User: A phenylalanine sits among the polar side chains of one helix in my target, a STAS/SEC14 domain-containing protein from Flavobacterium. How does a minibinder fit against this site?

Target: MNLDGQMKLGKSTQNIQLIKGDFTPSEALEVVMALLDQKINFHQKQRLQKWELDHKTDSKEIDDRIKALEEDKQVVKNFLNTAQDLQSNITINGLLEIALVASHS

Starting binder: SPEEEKKAEQMKILEELLKELNEKTPIPVKRIDKVLESGKIDAKKLAKYIKAFLAFLEDMALKIERYTPFSLIIRTPM

Computed backbone of the complex, before any changes:
């Protein structure tokens, strides 16, 4: 399904099944790291864009979000190393939510 | 007034960006849900599709944030 007709002003949200299935630990690592790396890349681009618009922009909130994501990468690596040692497969069910919201007032 | 003209221009840009978002969402990412249900795709291809889909959404979010008084919020499963 495309997002046609569902993204409108105000309170419009859309849920998309991004990932669902069973994976080996190495497969899960590759997929989850791709997700986390892309989220970090987005926040890095967002930080740069805000700074370009106003060089006095405080980036603390974005920096904190990036740091949390980098920590999540380590948490996931540790979890999947344990799953590999136990020869256990991983079930992933991931939903993506997209919402259009007003940025001010 | 200049403020009303600026707001009208920003809303016009938003409408164009939403049209692009609704029309150009990558179809291959949507098909991956159906392929994963069938067990036909490996993790490397899935990772590439997830990156491409998110990159498209994120580029649209950056454009909306830059040129309009709106934000496209993308909440991922982690």

Model: The binder's second helix runs along the target helix bearing that residue, Phe42. Its first helix lies near target Met7 and Leu9, and its strand pairs with the target strand around Glu97 to Val101. All structures and binding changes here are computed, with no measurement to confirm them. Each step makes swaps in the parent, the best binder so far.

User: Binder Lys51, in the second helix, touches target Ala34. Does Lys51Leu improve binding, or is it a liability?

Model: It improves predicted binding, and this becomes the parent. Leucine keeps target Ala34 and adds Gln38. A nonpolar side chain probably suits the surface around that alanine better than a charged one.

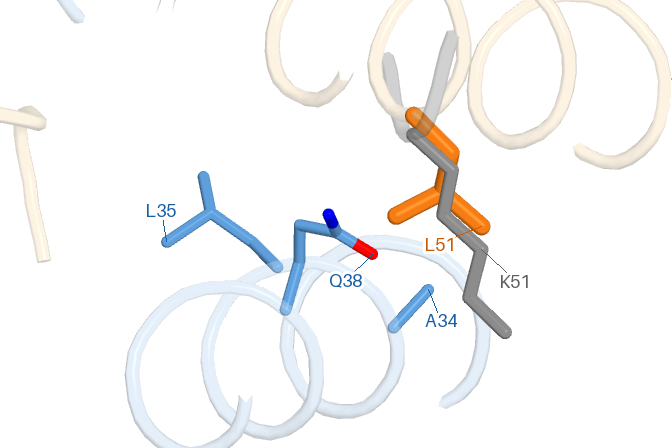
Lys51Leu beside target Ala34, Leu35 and Gln38, with the old side chain gray, the new one orange and target residues blue. Here and below, any dashes link polar atoms that lie close in one sampled model; only those that persist from model to model count as bonds in the text.

User: First-helix Leu36 rests on target Gln17 and Ile19. Second-helix Arg66 touches target Gln49 and Leu53 and forms a salt bridge with Glu52. What happens with Leu36Tyr and Arg66His?

Model: Predicted binding deteriorates sharply. Tyrosine only grazes target Lys20, Asp22 and Phe23, while the shorter, mostly uncharged histidine keeps the packing but loses the bridge. Either loss could be responsible.

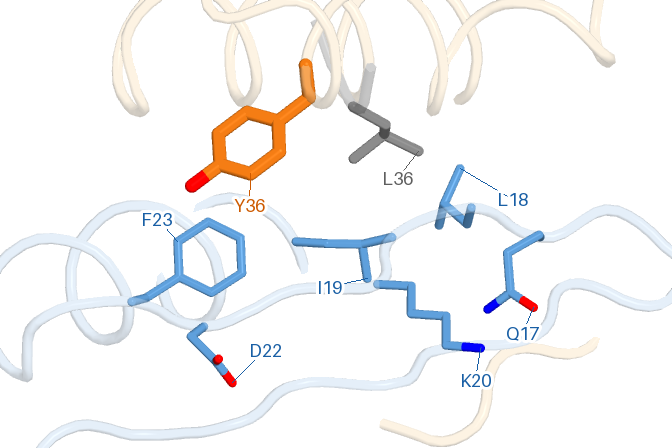
Leu36Tyr near target Gln17, Ile19, Lys20 and Phe23.

User: In the second helix, Phe53 contacts target Ile16 and Leu96, while Glu65 hydrogen-bonds to target Gln46 and pairs with Lys50. Do Phe53Ile and Glu65Arg give better affinity than the parent has?

Model: No, far poorer predicted affinity. Isoleucine meets target Leu18 instead, and arginine leaves both polar partners for target Ser103. Reversing the charge near target Lys50 may hurt, but so may removing the aromatic ring.

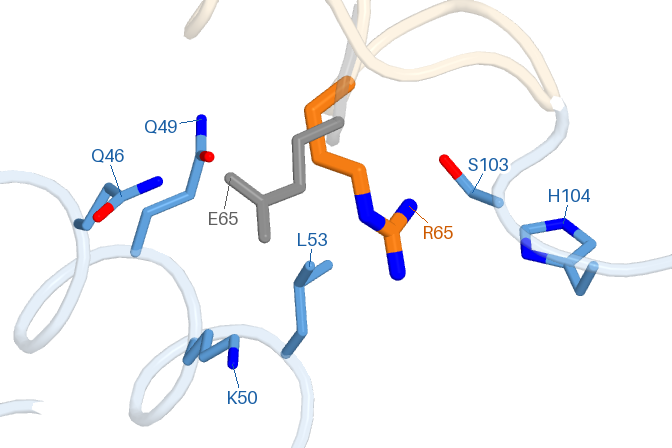
Glu65Arg with target Gln46, Lys50 and Ser103.

User: Second-helix Ala47 touches target Val31. Arg75, in the binder's strand, has both a backbone hydrogen bond and a salt bridge to target Glu97. Do Ala47Pro and Arg75Glu make the association less stable?

Model: Yes, much less stable in the prediction. The Val31 contact and backbone bond survive, but the bridge goes. Glutamate may repel target Glu97, and proline tends to distort helices, so both swaps are suspect.

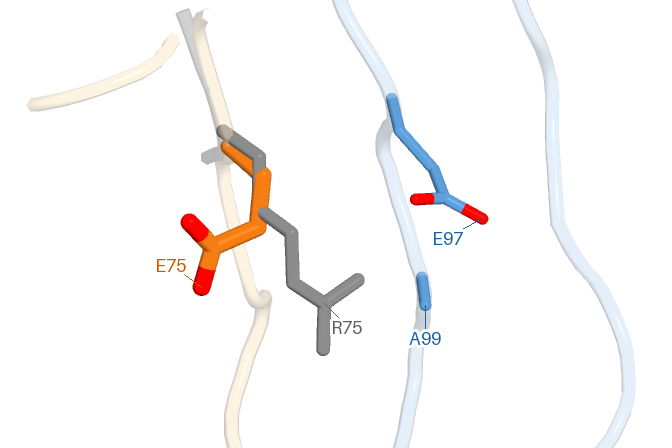
Arg75Glu beside target Glu97 and Ala99.

User: Second-helix Leu62 nestles among target Phe42, Lys45, Gln46 and Gln49, and its backbone hydrogen-bonds to Gln49. Is Leu62Ile an upgrade?

Model: No, a large predicted downgrade. Isoleucine merely brushes target Gln49. Although equally hydrophobic, it branches closer to the backbone, which probably keeps it from filling the same space.

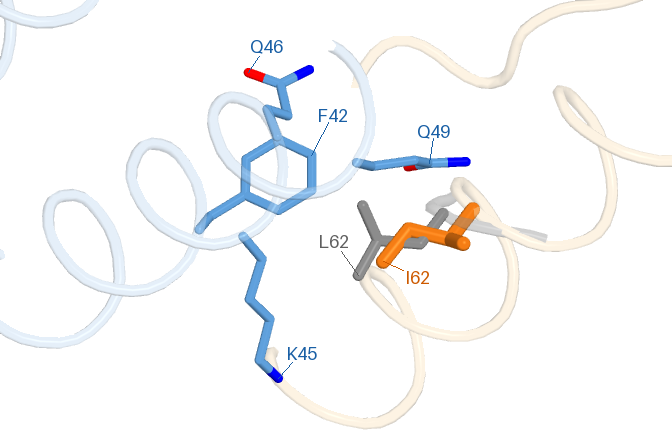
Leu62Ile among target Phe42, Lys45, Gln46 and Gln49.

User: From that same leucine, with its contacts around target Phe42, does Leu62His improve binding or is it a liability?

Model: It's a serious predicted liability. Histidine finds no lasting contact with the target. A flat, polar ring seems a poor substitute for leucine's branched, nonpolar tip.

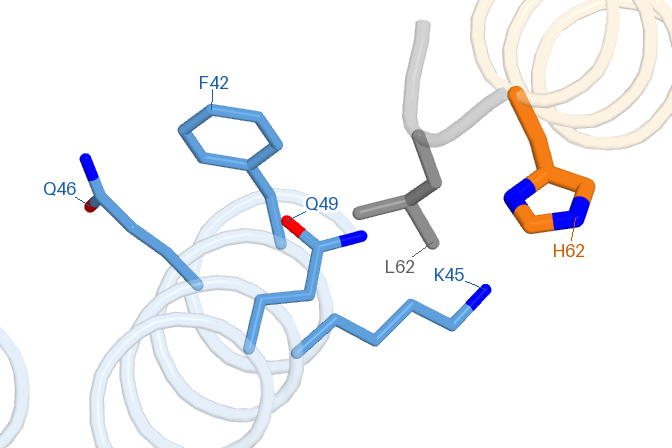
Leu62His with target Phe42, Lys45, Gln46 and Gln49.

User: In the first helix, Asn22 touches target Gln6 and Met7 and hydrogen-bonds to the Met7 backbone, while Asp33 skims target Gln17. What happens with Asn22Tyr and Asp33Gly?

Model: Binding probably stays level, and the parent is kept. Tyrosine retains contact with target Met7 without the hydrogen bond, and glycine has no consistent partner. These polar contacts appear dispensable, unless the swaps offset each other.

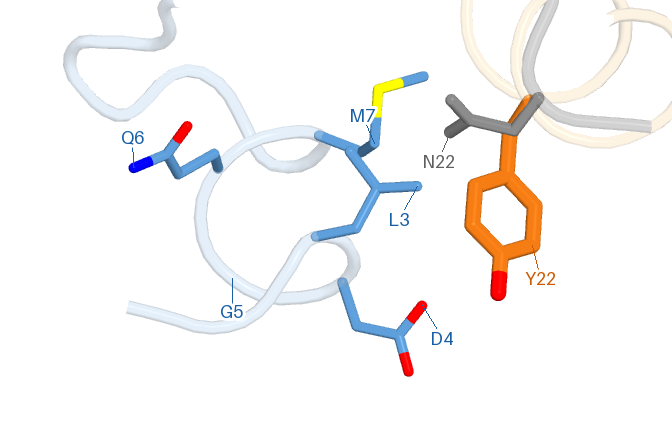
Asn22Tyr near target Gln6 and Met7.

User: In the second helix, Ala47 sits against target Val31 and Ala55 lightly touches target Gln38. Do Ala47Val and Ala55His give better affinity?

Model: No, much poorer predicted affinity. Valine adds target Glu30 and histidine grazes Gln38 and Lys45, while binder Ile32, Leu36 and Ile41 lose contacts. Extra bulk may shift the helices, though neither swap can be singled out.

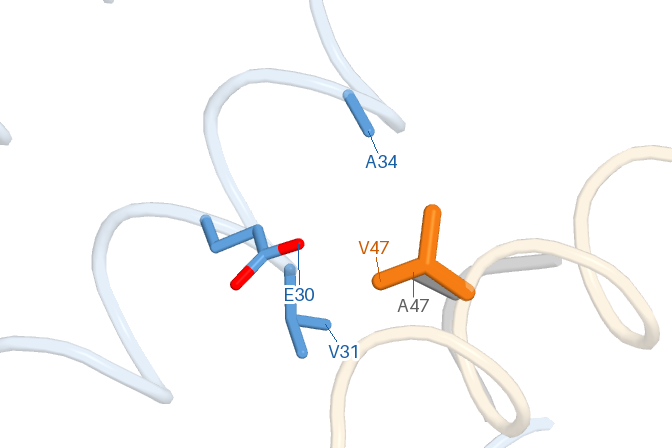
Ala47Val against target Glu30, Val31 and Ala34.

User: Second-helix Lys44 only just reaches target Glu30. Does Lys44Glu make the association less stable?

Model: Yes, it is predicted to become far less stable. The new carboxylate lies close to that of target Glu30, so repulsion is the likely cause. Even a glancing contact can constrain which charge fits.

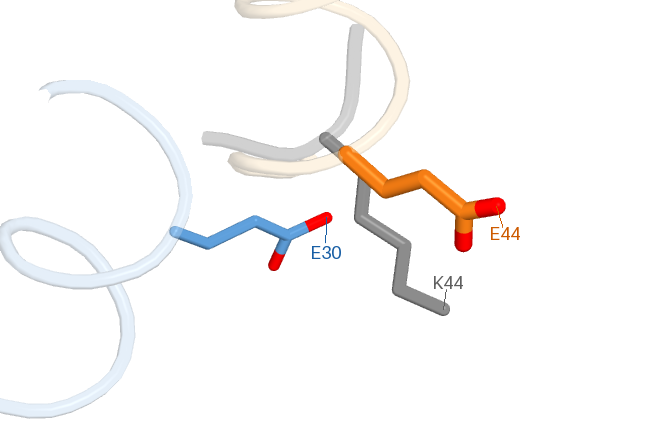
Lys44Glu next to target Glu30.

User: Also in that helix, Glu58 touches target Gln38 and Phe42 and hydrogen-bonds to Gln38. Met60 has no regular target contact. Is Glu58Gln with Met60Ile an upgrade?

Model: Yes, a predicted upgrade, and both swaps join Leu51 in the parent. Glutamine keeps those contacts and adds a hydrogen bond to the target's Gln38 backbone, plausibly because an amide can donate where a carboxylate cannot. Ile60 still has no settled partner but could help indirectly, so the credit stays with the pair.

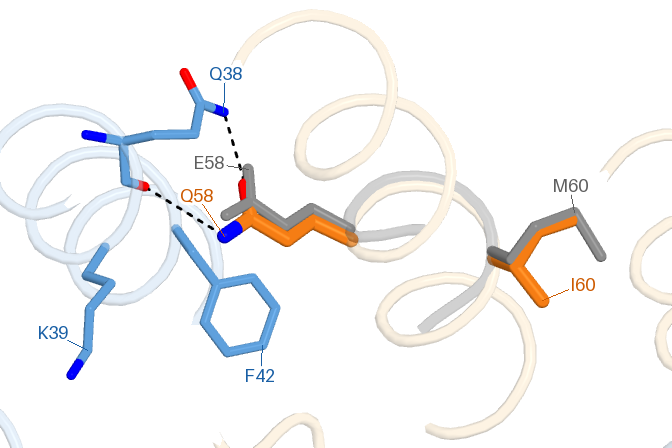
Glu58Gln and Met60Ile, with target Gln38, Lys39 and Phe42.

User: First-helix Glu15 touches target Leu9, and binder Gln58 now bonds to both the side chain and backbone of target Gln38. Do Glu15Ala and Gln58Glu improve binding, or are they a liability?

Model: They're a major predicted liability. Alanine loses target Leu9, and glutamate loses the backbone bond. That fits a useful role for glutamine, but the accompanying swap prevents a clean test.

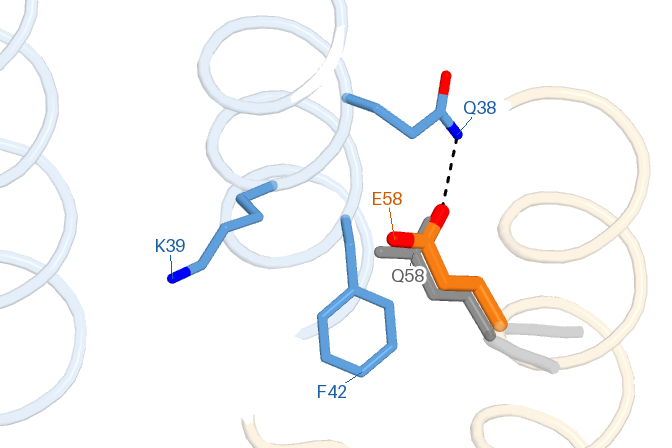
Gln58Glu with target Gln38, Lys39 and Phe42.

User: Ala43, early in the second helix, rests against target Glu27. What happens to binding with Ala43Gly?

Model: It probably deteriorates a great deal. Glycine leaves target Glu27 and just brushes Val31, and binder Lys44 loses the salt bridge it has with target Glu30 in this parent. Removing the methyl group likely costs both packing and helix stability.

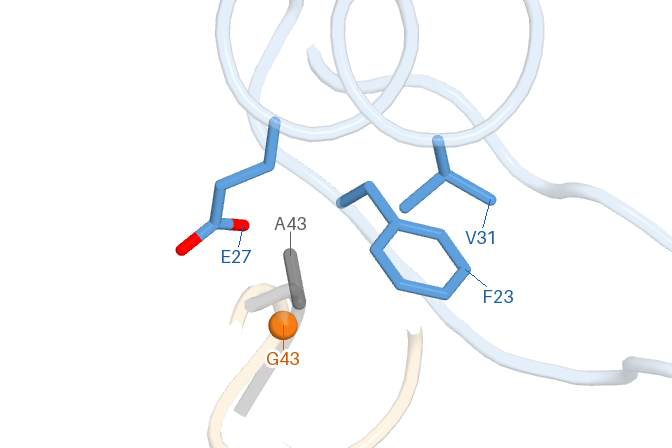
Ala43Gly near target Phe23, Glu27 and Val31.

User: Second-helix Ala61 touches target Phe42. Ile73, in the binder's strand, pairs backbones with target Ala99 and contacts Val101. Do Ala61Met and Ile73Arg give better affinity?

Model: No, far poorer predicted affinity. Both new residues keep those contacts, so the contacts at the swapped positions don't explain it. Methionine might crowd the target's ring, or arginine might suit the nonpolar strand surface poorly.

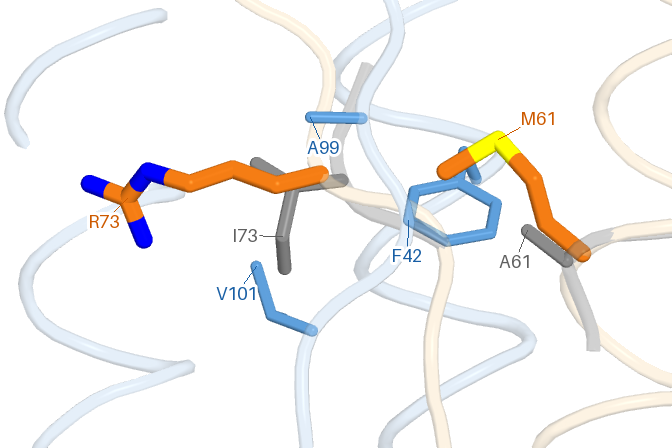
Ile73Arg and Ala61Met with target Phe42, Ala99 and Val101.

User: Second-helix Leu46 lies against target Phe23 and Val31. Does Leu46Met make the association less stable?

Model: Yes, the modelled association is much less stable. Methionine keeps both partners and adds target Ile19, but binder Val29, Ile32 and Ile41 lose their contacts with target Ile16, Leu18 and Phe23. The longer side chain may disturb the surrounding fit.

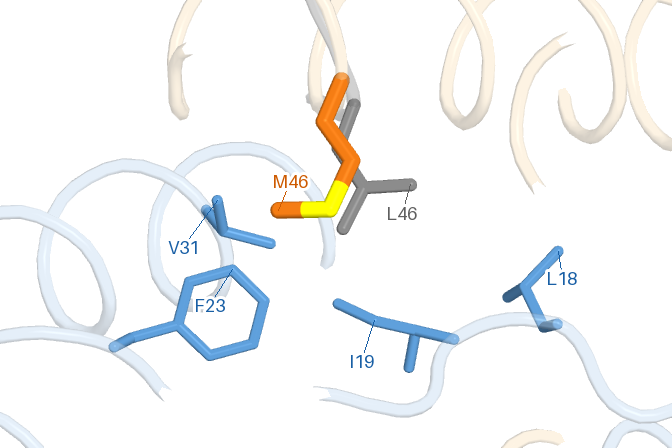
Leu46Met among target Leu18, Ile19, Phe23 and Val31.

User: Second-helix Leu57 contacts target Leu96 and Ile98, and binder Arg75 still has its bridge and backbone bond to target Glu97. Is Leu57Met with Arg75Val an upgrade?

Model: No, a steep predicted downgrade. Methionine keeps only target Ile98, and valine keeps only the backbone bond. Both replacements of Arg75 lose the bridge and fare badly, which suggests it matters, though each comes with another swap.

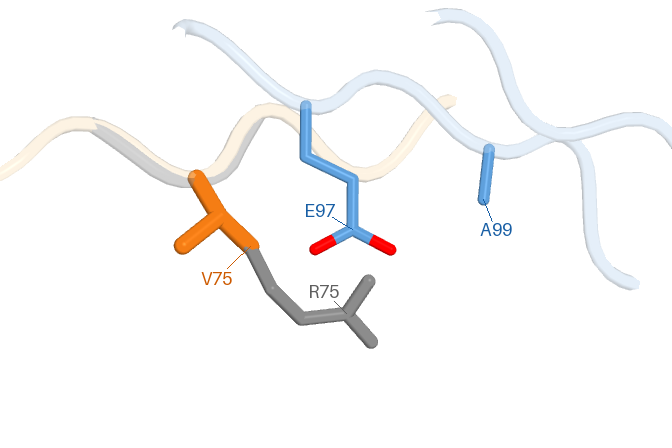
Arg75Val beside target Glu97 and Ala99.

User: Binder Ala55 skims target Gln38, and Pro77, in the binder's tail, tucks against target Leu18, Leu35, Gly94 and Leu95. Do Ala55Ser and Pro77Phe improve binding, or are they a liability?

Model: They're a predicted liability, though a milder one than the earlier losses. Serine still skims target Gln38. Phenylalanine gains a backbone bond to target Leu95 but gives up proline's other partners. Compact proline may fit better, although serine could also weaken its helix.

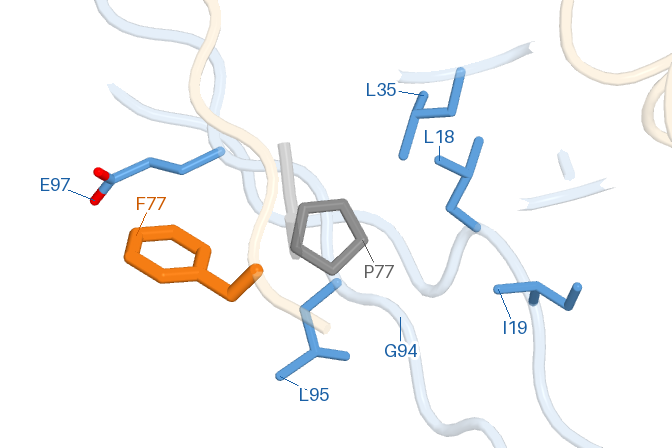
Pro77Phe with target Leu18, Leu35, Gly94 and Leu95.

User: Binder Leu62 still sits among target Phe42, Lys45, Gln46 and Gln49. What happens with Leu62Ser?

Model: Predicted binding falls sharply. Small, polar serine holds no stable target contact. With isoleucine and histidine also losing this patch, it seems to need leucine's particular reach and shape.

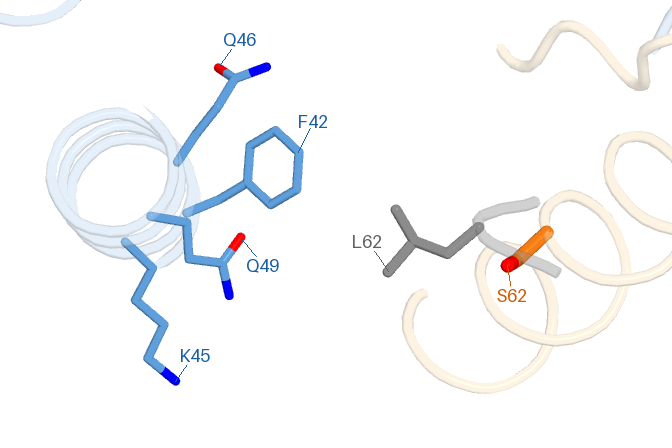
Leu62Ser with target Phe42, Lys45, Gln46 and Gln49.

User: Phe70, in the binder's strand, lies on target Leu100 and Ala102. Does Phe70Tyr give better affinity than the parent has?

Model: No, about equal predicted affinity, so the parent stays. Tyrosine keeps both partners and also touches target Leu9 and Val101. The shared ring probably does the work, with room for a hydroxyl.

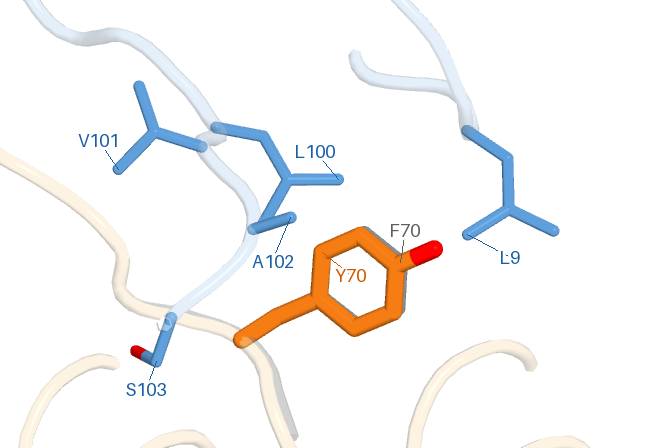
Phe70Tyr near target Leu9, Leu100, Val101 and Ala102.

User: First-helix Ile32 touches target Leu18, and second-helix Leu54 touches target Gln38. Do Ile32Met and Leu54Lys make the association less stable?

Model: Yes, far less stable by prediction. The binder can no longer be placed reliably, so its new contacts are unknown. A charge near target Leu35 and Leu96 could be costly, but the methionine may contribute too.

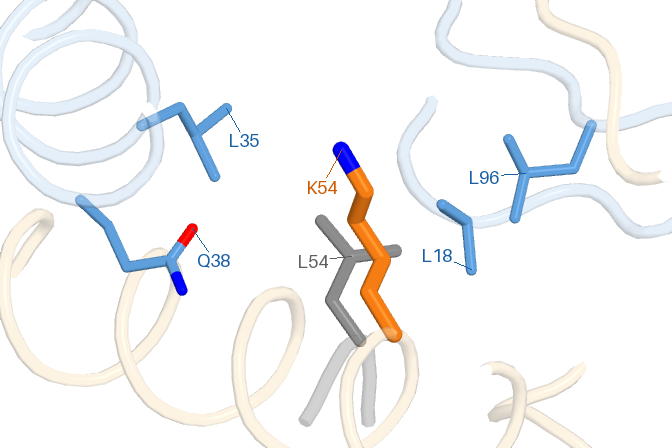
Leu54Lys with target Leu18, Leu35, Gln38 and Leu96.

User: Which design comes out best overall?

Model: The one carrying Lys51Leu, Glu58Gln and Met60Ile. Its predicted binding is far better than the starting binder's, and its interface is modelled with confidence.

Final binder: SPEEEKKAEQMKILEELLKELNEKTPIPVKRIDKVLESGKIDAKKLAKYILAFLAFLQDIALKIERYTPFSLIIRTPM

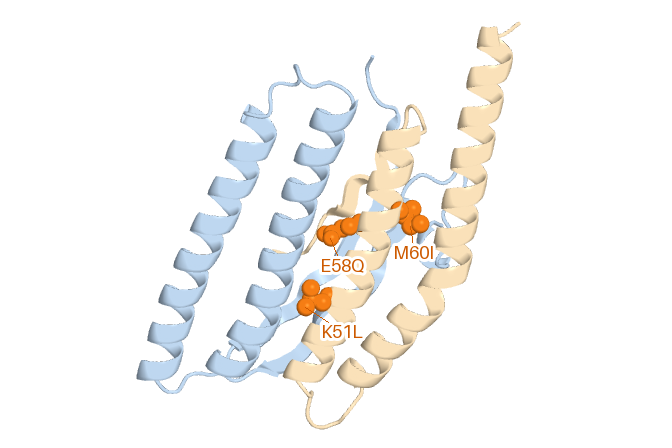
The final complex, with the target pale blue, the binder pale orange and side chains that differ from the start as orange spheres.

User: So what does this target want from a binder?

Model: The predictions favor a closely fitted second helix. Single swaps give the clearest evidence: leucine at binder position 62 beside target Phe42, leucine at 46 against target Phe23 and Val31, and leucine over lysine at 51 by target Ala34. They also favor alanine over glycine at 43, and lysine over glutamate at 44, facing target Glu30.

Paired swaps more tentatively favor glutamine at binder position 58 for target Gln38, together with isoleucine at 60, as well as alanines at 47 and 61 and the existing hydrophobic residues at 53, 54 and 57. They also support keeping binder Glu65, Arg66 and Arg75 near target Gln46, Glu52 and Glu97, respectively. The binder's strand pairs with the target's backbone, and either phenylalanine or tyrosine serves at binder position 70.

The predictions argue against placing like charges together, putting glycine or proline in the second helix, and assuming that one hydrophobic side chain can stand in for another where the fit is close.